# Side-chain swaps in a minibinder against a bacterial serine protease

The surface this binder covers, on a serine protease from Pseudomonadota, is built mostly from strands and their connecting loops. It presents hydrophobic side chains and exposed backbone, interspersed with polar and charged residues. The binder is an 86-residue miniprotein. All structures and binding outcomes here are computed predictions, and none comes from an experiment.

Target sequence: MSDFNLSAFSDAIADVAASAAPVLASFVTHHQRTASAFHWRDGFFVTAEEAVEAGEEIELTLASGEAVKAELVGRDPSTGVALLKPASGAAGLPQLAQASAVRPGNLAIAAGSSVGTALAVFGTVGEVGPAWRSMRGGTIDRRINLAINTGGRFEGGPVLDAKGGVIGMLLFGPRRRALVMPYETIERAVATLREKGHVARGYLGAGLHPIRNGDTKGAMVMSLDDKGPAKAAGLHVGDIVIAWNGEAVHGPRELIRKLGPDSAGTTVTLGVSSGGAERDVSITIGEKPLS

Starting binder: MSEEEKLELLKLNGLTKEGFNFLKSMGFKIDIEKKGDKYIAKVIFEKEGDEPLIVEIKFKPISDTDAKQLRVRFFRGGKKLVEYSE

The predicted pose of the binder on its target:
Amino acid sequence: MSDFNLSAFSDAIADVAASAAPVLASFVTHHQRTASAFHWRDGFFVTAEEAVEAGEEIELTLASGEAVKAELVGRDPSTGVALLKPASGAAGLPQLAQASAVRPGNLAIAAGSSVGTALAVFGTVGEVGPAWRSMRGGTIDRRINLAINTGGRFEGGPVLDAKGGVIGMLLFGPRRRALVMPYETIERAVATLREKGHVARGYLGAGLHPIRNGDTKGAMVMSLDDKGPAKAAGLHVGDIVIAWNGEAVHGPRELIRKLGPDSAGTTVTLGVSSGGAERDVSITIGEKPLS
Amino acid sequence: MSEEEKLELLKLNGLTKEGFNFLKSMGFKIDIEKKGDKYIAKVIFEKEGDEPLIVEIKFKPISDTDAKQLRVRFFRGGKKLVEYSE
């Protein structure tokens, strides 16, 4: 007689999802659809950055069914994390543990909420890759994609392993592919948002255009902010940025991806070609003005 | 040439719609002239009290999505500042 029991397996998945239920919340986005959030630590909730809008009052429906006002503590477009603080109802909520090592083919359970009702779907981890940079220049500590059939109500909710540990937060990437913002990346984003209320963006102070002329490839300087870092560092209109700290730059997009939050306030060496003559330019990266 | 046509041609050089709109918002004028199978784009910035800056990009489309940049020149007040050519 086989000891495998399909019903017991089914219930085990439901039990994992249920372990997250007390910390789930939902809200209505500025696009008039429901998104999920979950308690991270110390009464703070995380959700998808694109689901919230600056200056918008947010009402969280907690797992209790209680609808509460929540402060938008801040948004991090570079990682897709937003941080919320509900006015009440979060006292004593548990912090879900971080998942252990995650591999392709491992079970993945996405948990979410719809107006106090816990929701769950499951699938597998499809890919686990090294650190990468988002389109907004954020460092993402692991590339994690899911093979899972899920929907927008789960965006901003936790993705759990088989032990109920948090792999990360569910987001949708290009072509609405399910990706996981890893736990450690959320941890860093939350720390910054709690401390500063925003995440800096690197600022060069130069208008850029691609140049691809023979062997010359890079970011051509078309304009300079008179009070910006590029002008202060001695860049000129007509210069081509061809390297960042020795790493080749083949166009403006590669340079913009270097201008993530971790770049602000740092000093870097730009490789610059001016009429074919190459030089190094030391530049201290500014912080993008908030407006 | 319409602004939409200019955008489509400049996309062949890798300029995005956002980048094009940014240049227009900075007060740059963009004129594009066809010369046979090639184009010459002039990005012109005129600021009161300053000699005009002109960035000239000569390019040849090589596909629906790409172009070969043959020459890029920067001028201020009619004087060439720098040139990149094949």
């Amino acid at each position: 007689m086989s000891d495998f029991n399909l019903s017991a397996f089914s219930d085990a998945i439901a039990d994992v999802a249920a372990s997250a239920a007390p910390v789930l919340a939902s809200f209505v986005t500025h696009h008039q659809r429901t998104a999920s959030a979950f308690h991270w630590r110390d009464g703070f909730f995380v959700t998808a950055e694109e689901a919230v809008e600056a200056g918008e009052e947010i009402e969280l429906t907690l797992a209790s069914g209680e609808a509460v006002k929540a402060e938008l503590v801040g948004r991090d477009p570079s990682t897709g994390v937003a941080l919320l603080k509900p006015a009440s109802g979060a006292a004593g909520l548990p912090q879900l543990a971080q998942a252990s090592a995650v591999r392709p083919g491992n079970l993945a359970i996405a948990a979410g909420s719809s107006v106090g009702t816990a929701l769950a779907v499951f699938g597998t981890v499809g890919e686990v890759g090294p650190a990468w940079r988002s389109m907004r220049g954020g460092t993402i500590d692991r590339r994690i994609n899911l093979a899972i059939n899920t929907g927008g109500r789960f965006e901003g909710g936790p993705v759990l392993d088989a032990k109920g540990g948090v792999i990360g937060m569910l987001l949708f990437g290009p072509r609405r592919r399910a990706l996981v913002m890893p736990y450690e990346t959320i941890e860093r984003a939350v720390a910054t948002l709690r401390e500063k209320g925003h995440v800096a963006r690197g600022y060069l102070g130069a208008g850029l255009h691609p140049i691809r002329n023979g062997d010359t490839k890079g970011a051509m300087v078309m304009s300079l902010d008179d009070k910006g870092p590029a002008k202060a560092a001695g860049l000129h209109v007509g210069d081509i940025v061809i390297a960042w700290n020795g790493e080749a730059v083949h166009g403006p997009r590669e340079l913009i991806r270097k201008l993530g939050p971790d770049s602000a306030g740092t000093t870097v060496t730009l490789g610059v070609s001016s009429g074919g003559a190459e030089r190094d330019v030391s530049i201290t990266i500014g912080e993008k003005p908030l407006s | 040439m319409s602004e939409e046509e200019k955008l489509e041609l400049l996309k062949l050089n890798g300029l995005t719609k956002e980048g094009f709109n940014f240049l227009k918002s900075m007060g740059f004028k963009i004129d594009i002239e066809k010369k046979g199978d090639k184009y010459i784009a002039k990005v012109i910035f005129e600021k009161e009290g300053d000699e005009p800056l002109i960035v000239e990009i000569k390019f040849k489309p090589i596909s629906d999505t790409d172009a070969k940049q043959l020459r890029v020149r920067f001028f201020r007040g009619g004087k060439k500042l720098v040139e990149y050519s094949e």

Each design makes one or more swaps in the parent sequence, the best binder so far, and is compared with it. Only a predicted gain carries swaps forward.

## Design 1: L12W+I57T+L70E

The binder's L12, in helix 1, and L70, in strand 4, make backbone hydrogen bonds to target R212 and N213, respectively. Its I57, in strand 3, rests against target H209.

The result is a large predicted loss, and the binder cannot be placed reliably on the target. A bulkier residue, a smaller polar one and a new charge could each disturb the fold or interface, but their effects cannot be separated.

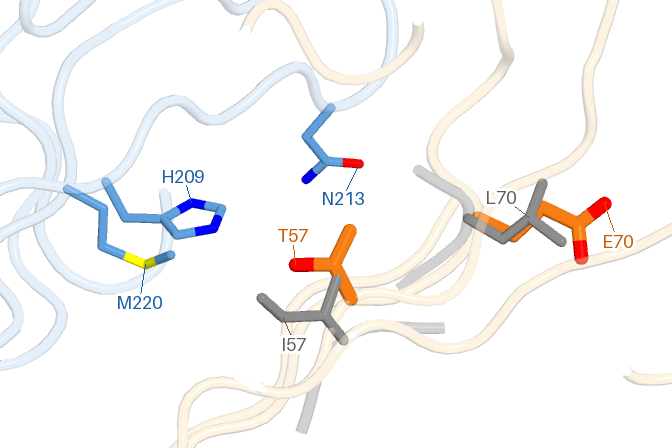
I57T and L70E near target H209, N213 and M220, with old side chains in gray, new ones in orange and target residues in blue. Each close-up shows one of several predicted models, with close polar atoms joined by dashes; the text goes by what most predictions agree on, which may be fewer bonds.

## Design 2: F74L

In binder strand 4, F74 lies against target M220, V237 and G238. Leucine here brings a predicted loss and leaves the binding arrangement uncertain. Since leucine is also hydrophobic, this patch probably needs the size or flat face of the ring.

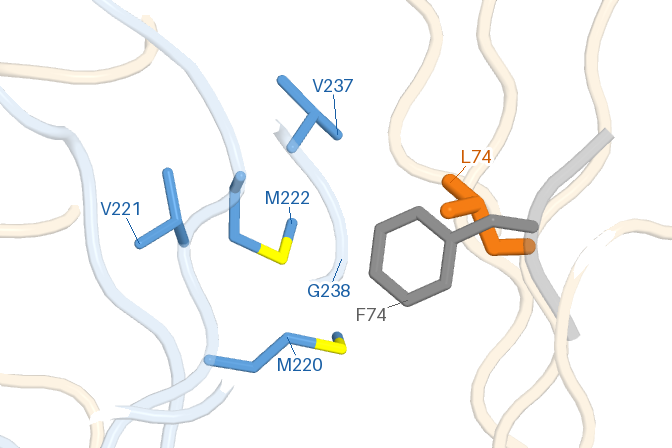
F74L beside target M220, V221, M222, V237 and G238.

## Design 3: F45Q+D50E

Neither F45, in binder strand 2, nor D50, in a loop, has a lasting contact with the target. The pair gives a predicted gain and enters the parent sequence. Q45 and E50 make no lasting contact either, so the interface does not explain the improvement.

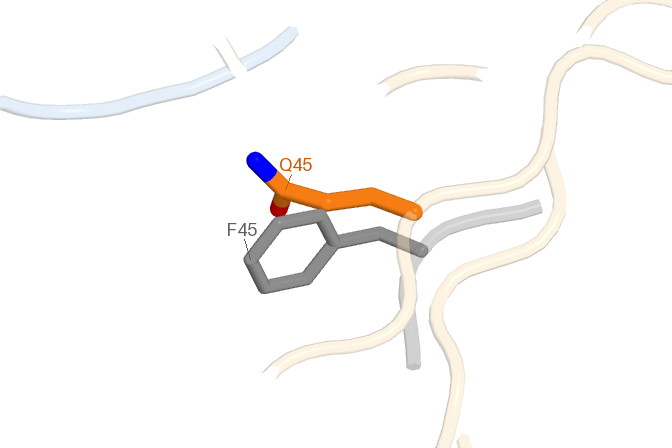
F45Q, with no target residue near enough to be drawn.

## Design 4: F22E

F22, in binder helix 2, sits against target G207. Swapping it for glutamate yields a predicted gain, and E22 is kept.

E22 only grazes target K288. The binder's M26 now meets target G207, while its Q69 loses a packing contact with target N213. An acid may suit the neighborhood of a lysine better than a ring does, or the helix may settle differently.

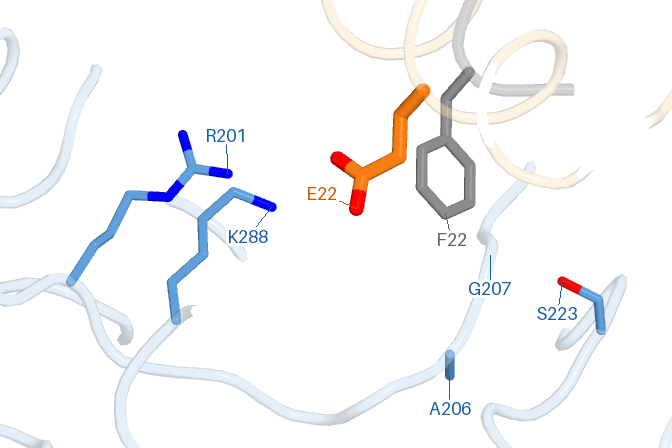
F22E among target R201, A206, G207, S223 and K288.

## Design 5: L53M+S85N

L53, in binder strand 3, touches target V237, and S85, in strand 5, forms a backbone hydrogen bond to target N213. This design shows a predicted loss. Both new residues retain those contacts, which leaves the cause unclear.

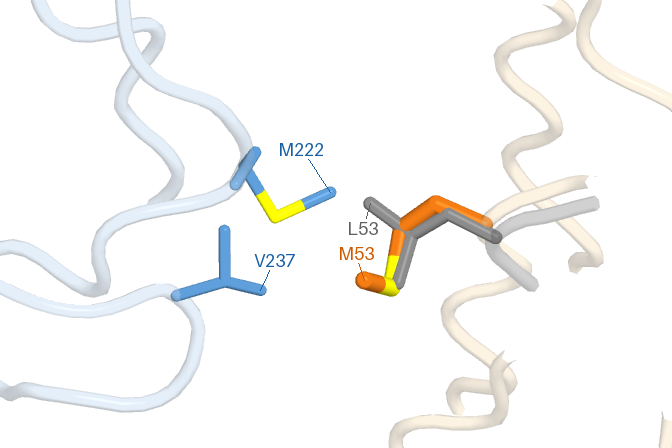
L53M next to target M222 and V237.

## Design 6: N13R+L53M

N13, in binder helix 1, brushes target H209, P210 and R212, while L53 again starts against target V237. A large predicted loss follows, with no dependable model of the complex.

R13 may be repelled by target R212. However, L53M appears in both this design and the previous one, so it may share the blame.

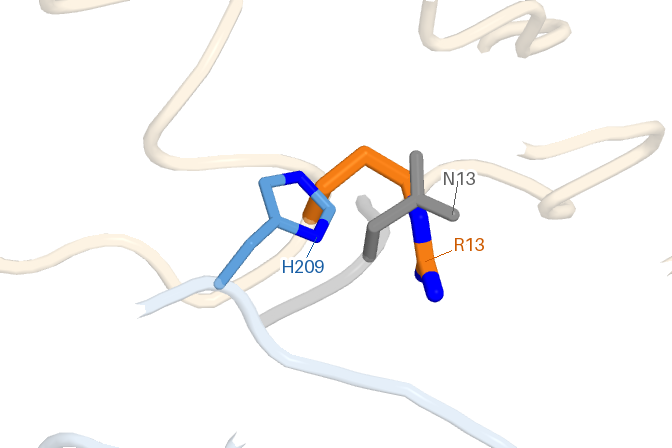
N13R near target H209.

## Design 7: L23F+F28M

The binder's L23, in helix 2, contacts target M222, and its loop residue F28 covers target M222 and S223. Predicted binding is essentially unchanged, so the parent sequence stays.

F23 spreads over target G207, L208, H209 and M222, whereas M28 retains only S223. Binder K47 also gains a salt bridge to target D226. The ring added at one position may simply offset the ring removed at the other.

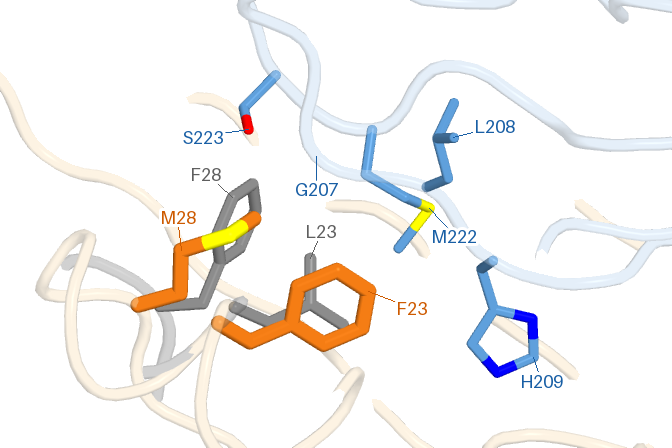
L23F and F28M with target G207, L208, H209, M222 and S223.

## Design 8: M26D+V43Y+K58E

On the binder, M26 in helix 2 touches target G207, and V43 in strand 2 touches target M222. K58, in strand 3, has no regular partner on the target. Together the swaps produce a predicted gain, and all three join the parent sequence.

D26 hydrogen-bonds to target S223. Y43 keeps the contact with target M222 and reaches H209, both lying against it and hydrogen-bonding to it. Binder V82 now meets target G238, while E58 stays out of contact. Adding polar bonds while preserving hydrophobic cover plausibly helps, though no single swap can be credited.

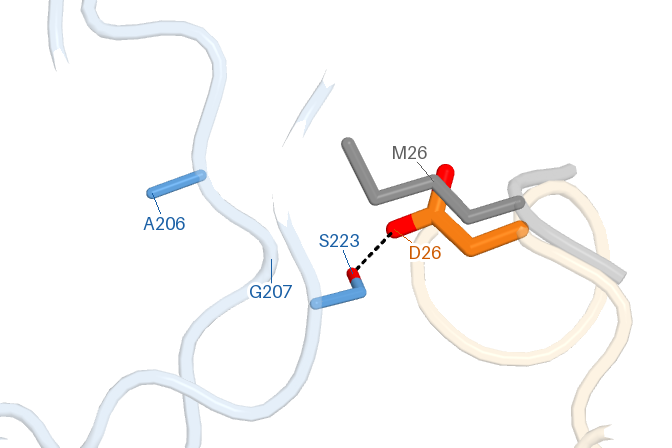
M26D beside target A206, G207 and S223.

## Design 9: Q69I

Q69, in binder strand 4, hydrogen-bonds to the backbone of target P210 and R212, leans on I211 and R212, and makes a backbone hydrogen bond to N213. With isoleucine, the prediction stays about level.

I69 touches only target I211. The binder also loses the contacts of L15 with target P210, L70 with target N213 and V72 with target I211. The contacts do not explain the tie, although exposed hydrogen bonds often add little because water competes for them.

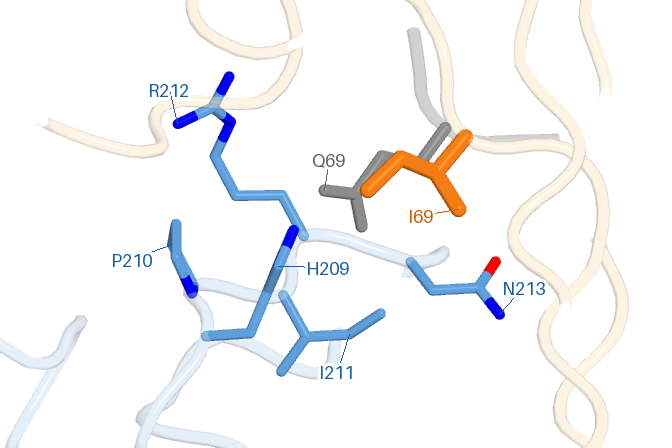
Q69I along target H209, P210, I211, R212 and N213.

## Design 10: L15M+V55E+V72M

The binder's loop residue L15 meets target H209 and P210. Its V55, in strand 3, touches target M222, and its V72, in strand 4, touches target I211 and M220. The combination is a predicted loss.

M15 keeps only H209, while E55 and M72 hold their partners. Binder Y43 loses target H209 and binder F28 loses target M222, although I57 and Y84 pick up target M222 and M220, respectively. A charge against hydrophobic M222 is a likely cost, but the two new methionines may contribute.

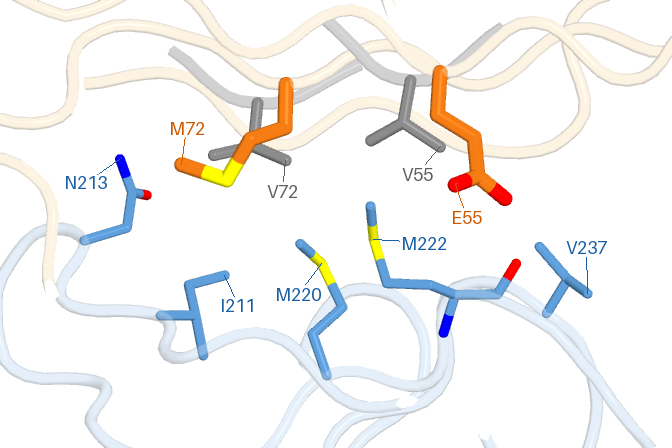
V72M and V55E facing target I211, N213, M220, M222 and V237.

## Design 11: G14E

G14, in a binder loop, makes only glancing contact with target P210 and R212. Glutamate gives neither a predicted gain nor a loss, and is not kept.

E14 lies against both residues and forms a salt bridge with R212. Binder A67 adds a backbone hydrogen bond to that arginine, while V82 leaves target G238. The bridge may be too exposed to repay the loss of glycine's backbone freedom.

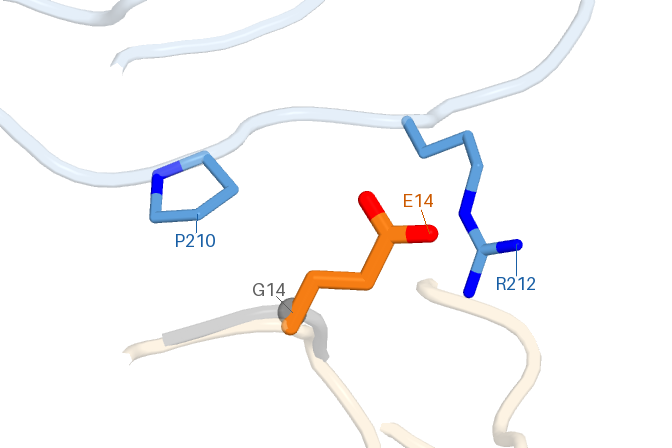
G14E beside target P210 and R212.

## Design 12: N13I+T65V

The binder's N13 lightly touches target H209, P210 and R212, and its loop residue T65 has no persistent contact. The design is predicted to bind about as well as the parent sequence.

I13 settles against target H209, and V65 remains free. Binder L15 and Q69 lose their links to target P210, and F28 leaves target S223, which may cancel any benefit.

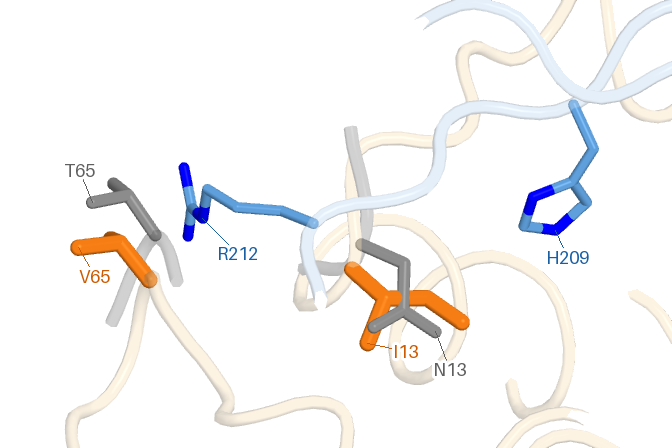
N13I and T65V with target H209 and R212.

## Design 13: L12R+N13D

In binder helix 1, L12 makes a backbone hydrogen bond to target R212, and N13 skims target H209, P210 and R212. The swaps leave predicted binding much as it was.

R12 only brushes target R212, while D13 forms both a backbone hydrogen bond and a salt bridge with it. Binder A67 also bonds to it, but L15, V72 and V82 lose target P210, I211 and G238, respectively. Polar contacts seem to be traded for packing.

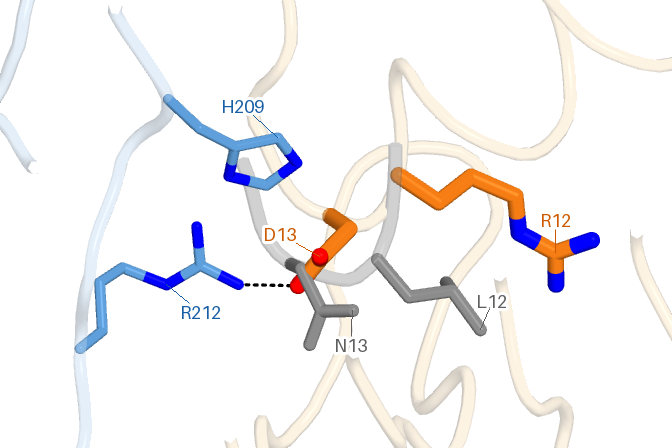
N13D and L12R near target H209 and R212.

## Design 14: Y43H+E86S

Binder Y43 hydrogen-bonds to target H209 and lies against H209 and M222, while the binder's terminal E86 just reaches target N213. The predicted outcome is a near tie, and the parent sequence stands.

H43 keeps only M222, and S86 gains packing and a backbone hydrogen bond with target N213. The changes may offset each other, or both may matter little.

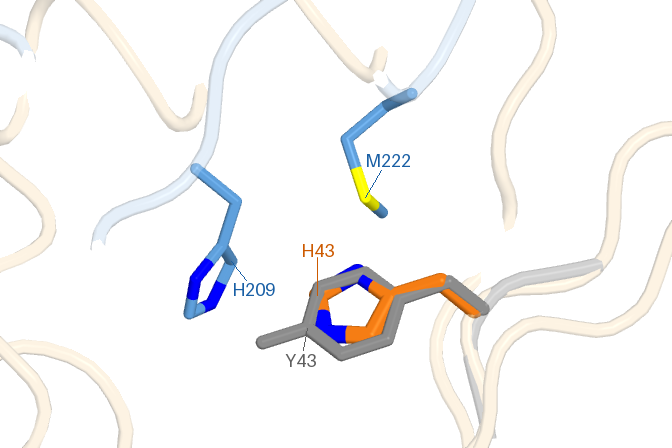
Y43H beside target H209 and M222.

## The best design

Design 8 leads the series, with a large predicted gain over the start and a confidently modelled interface. It carries F22E+M26D+V43Y+F45Q+D50E+K58E.

Final binder: MSEEEKLELLKLNGLTKEGFNELKSDGFKIDIEKKGDKYIAKYIQEKEGEEPLIVEIEFKPISDTDAKQLRVRFFRGGKKLVEYSE

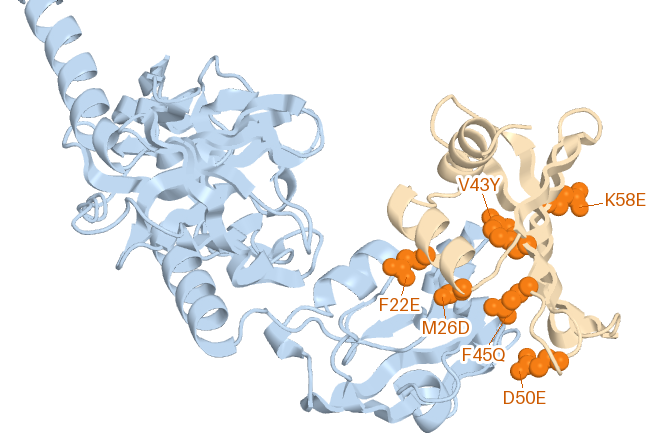
The final complex, with the target in pale blue, the binder in pale orange and side chains that differ from the start as orange spheres.

## What this target wants from a binder

The predictions favor hydrophobic cover for target I211, M220, M222 and V237, supplied by binder L23, F28, Y43, L53, V55, V72, F74 and Y84. The clearest case is position 74, where an aromatic ring outperforms leucine.

Around that center, they favor glutamate over phenylalanine at binder position 22. Hydrogen-bonding side chains at 26 and 43, facing target S223 and H209, also look useful, though they arrive as part of a group. Binder L12, Q69, L70 and S85 make backbone hydrogen bonds to target R212 and N213, and binder D66 pairs with R212. Designs with further salt bridges to that arginine bring no predicted gain.

The predictions argue against shrinking F74 and, less firmly because the swaps come in combinations, against acids at binder positions 55 and 70, arginine at 13 and methionine at 53. They favor weighing each new contact against those it displaces elsewhere.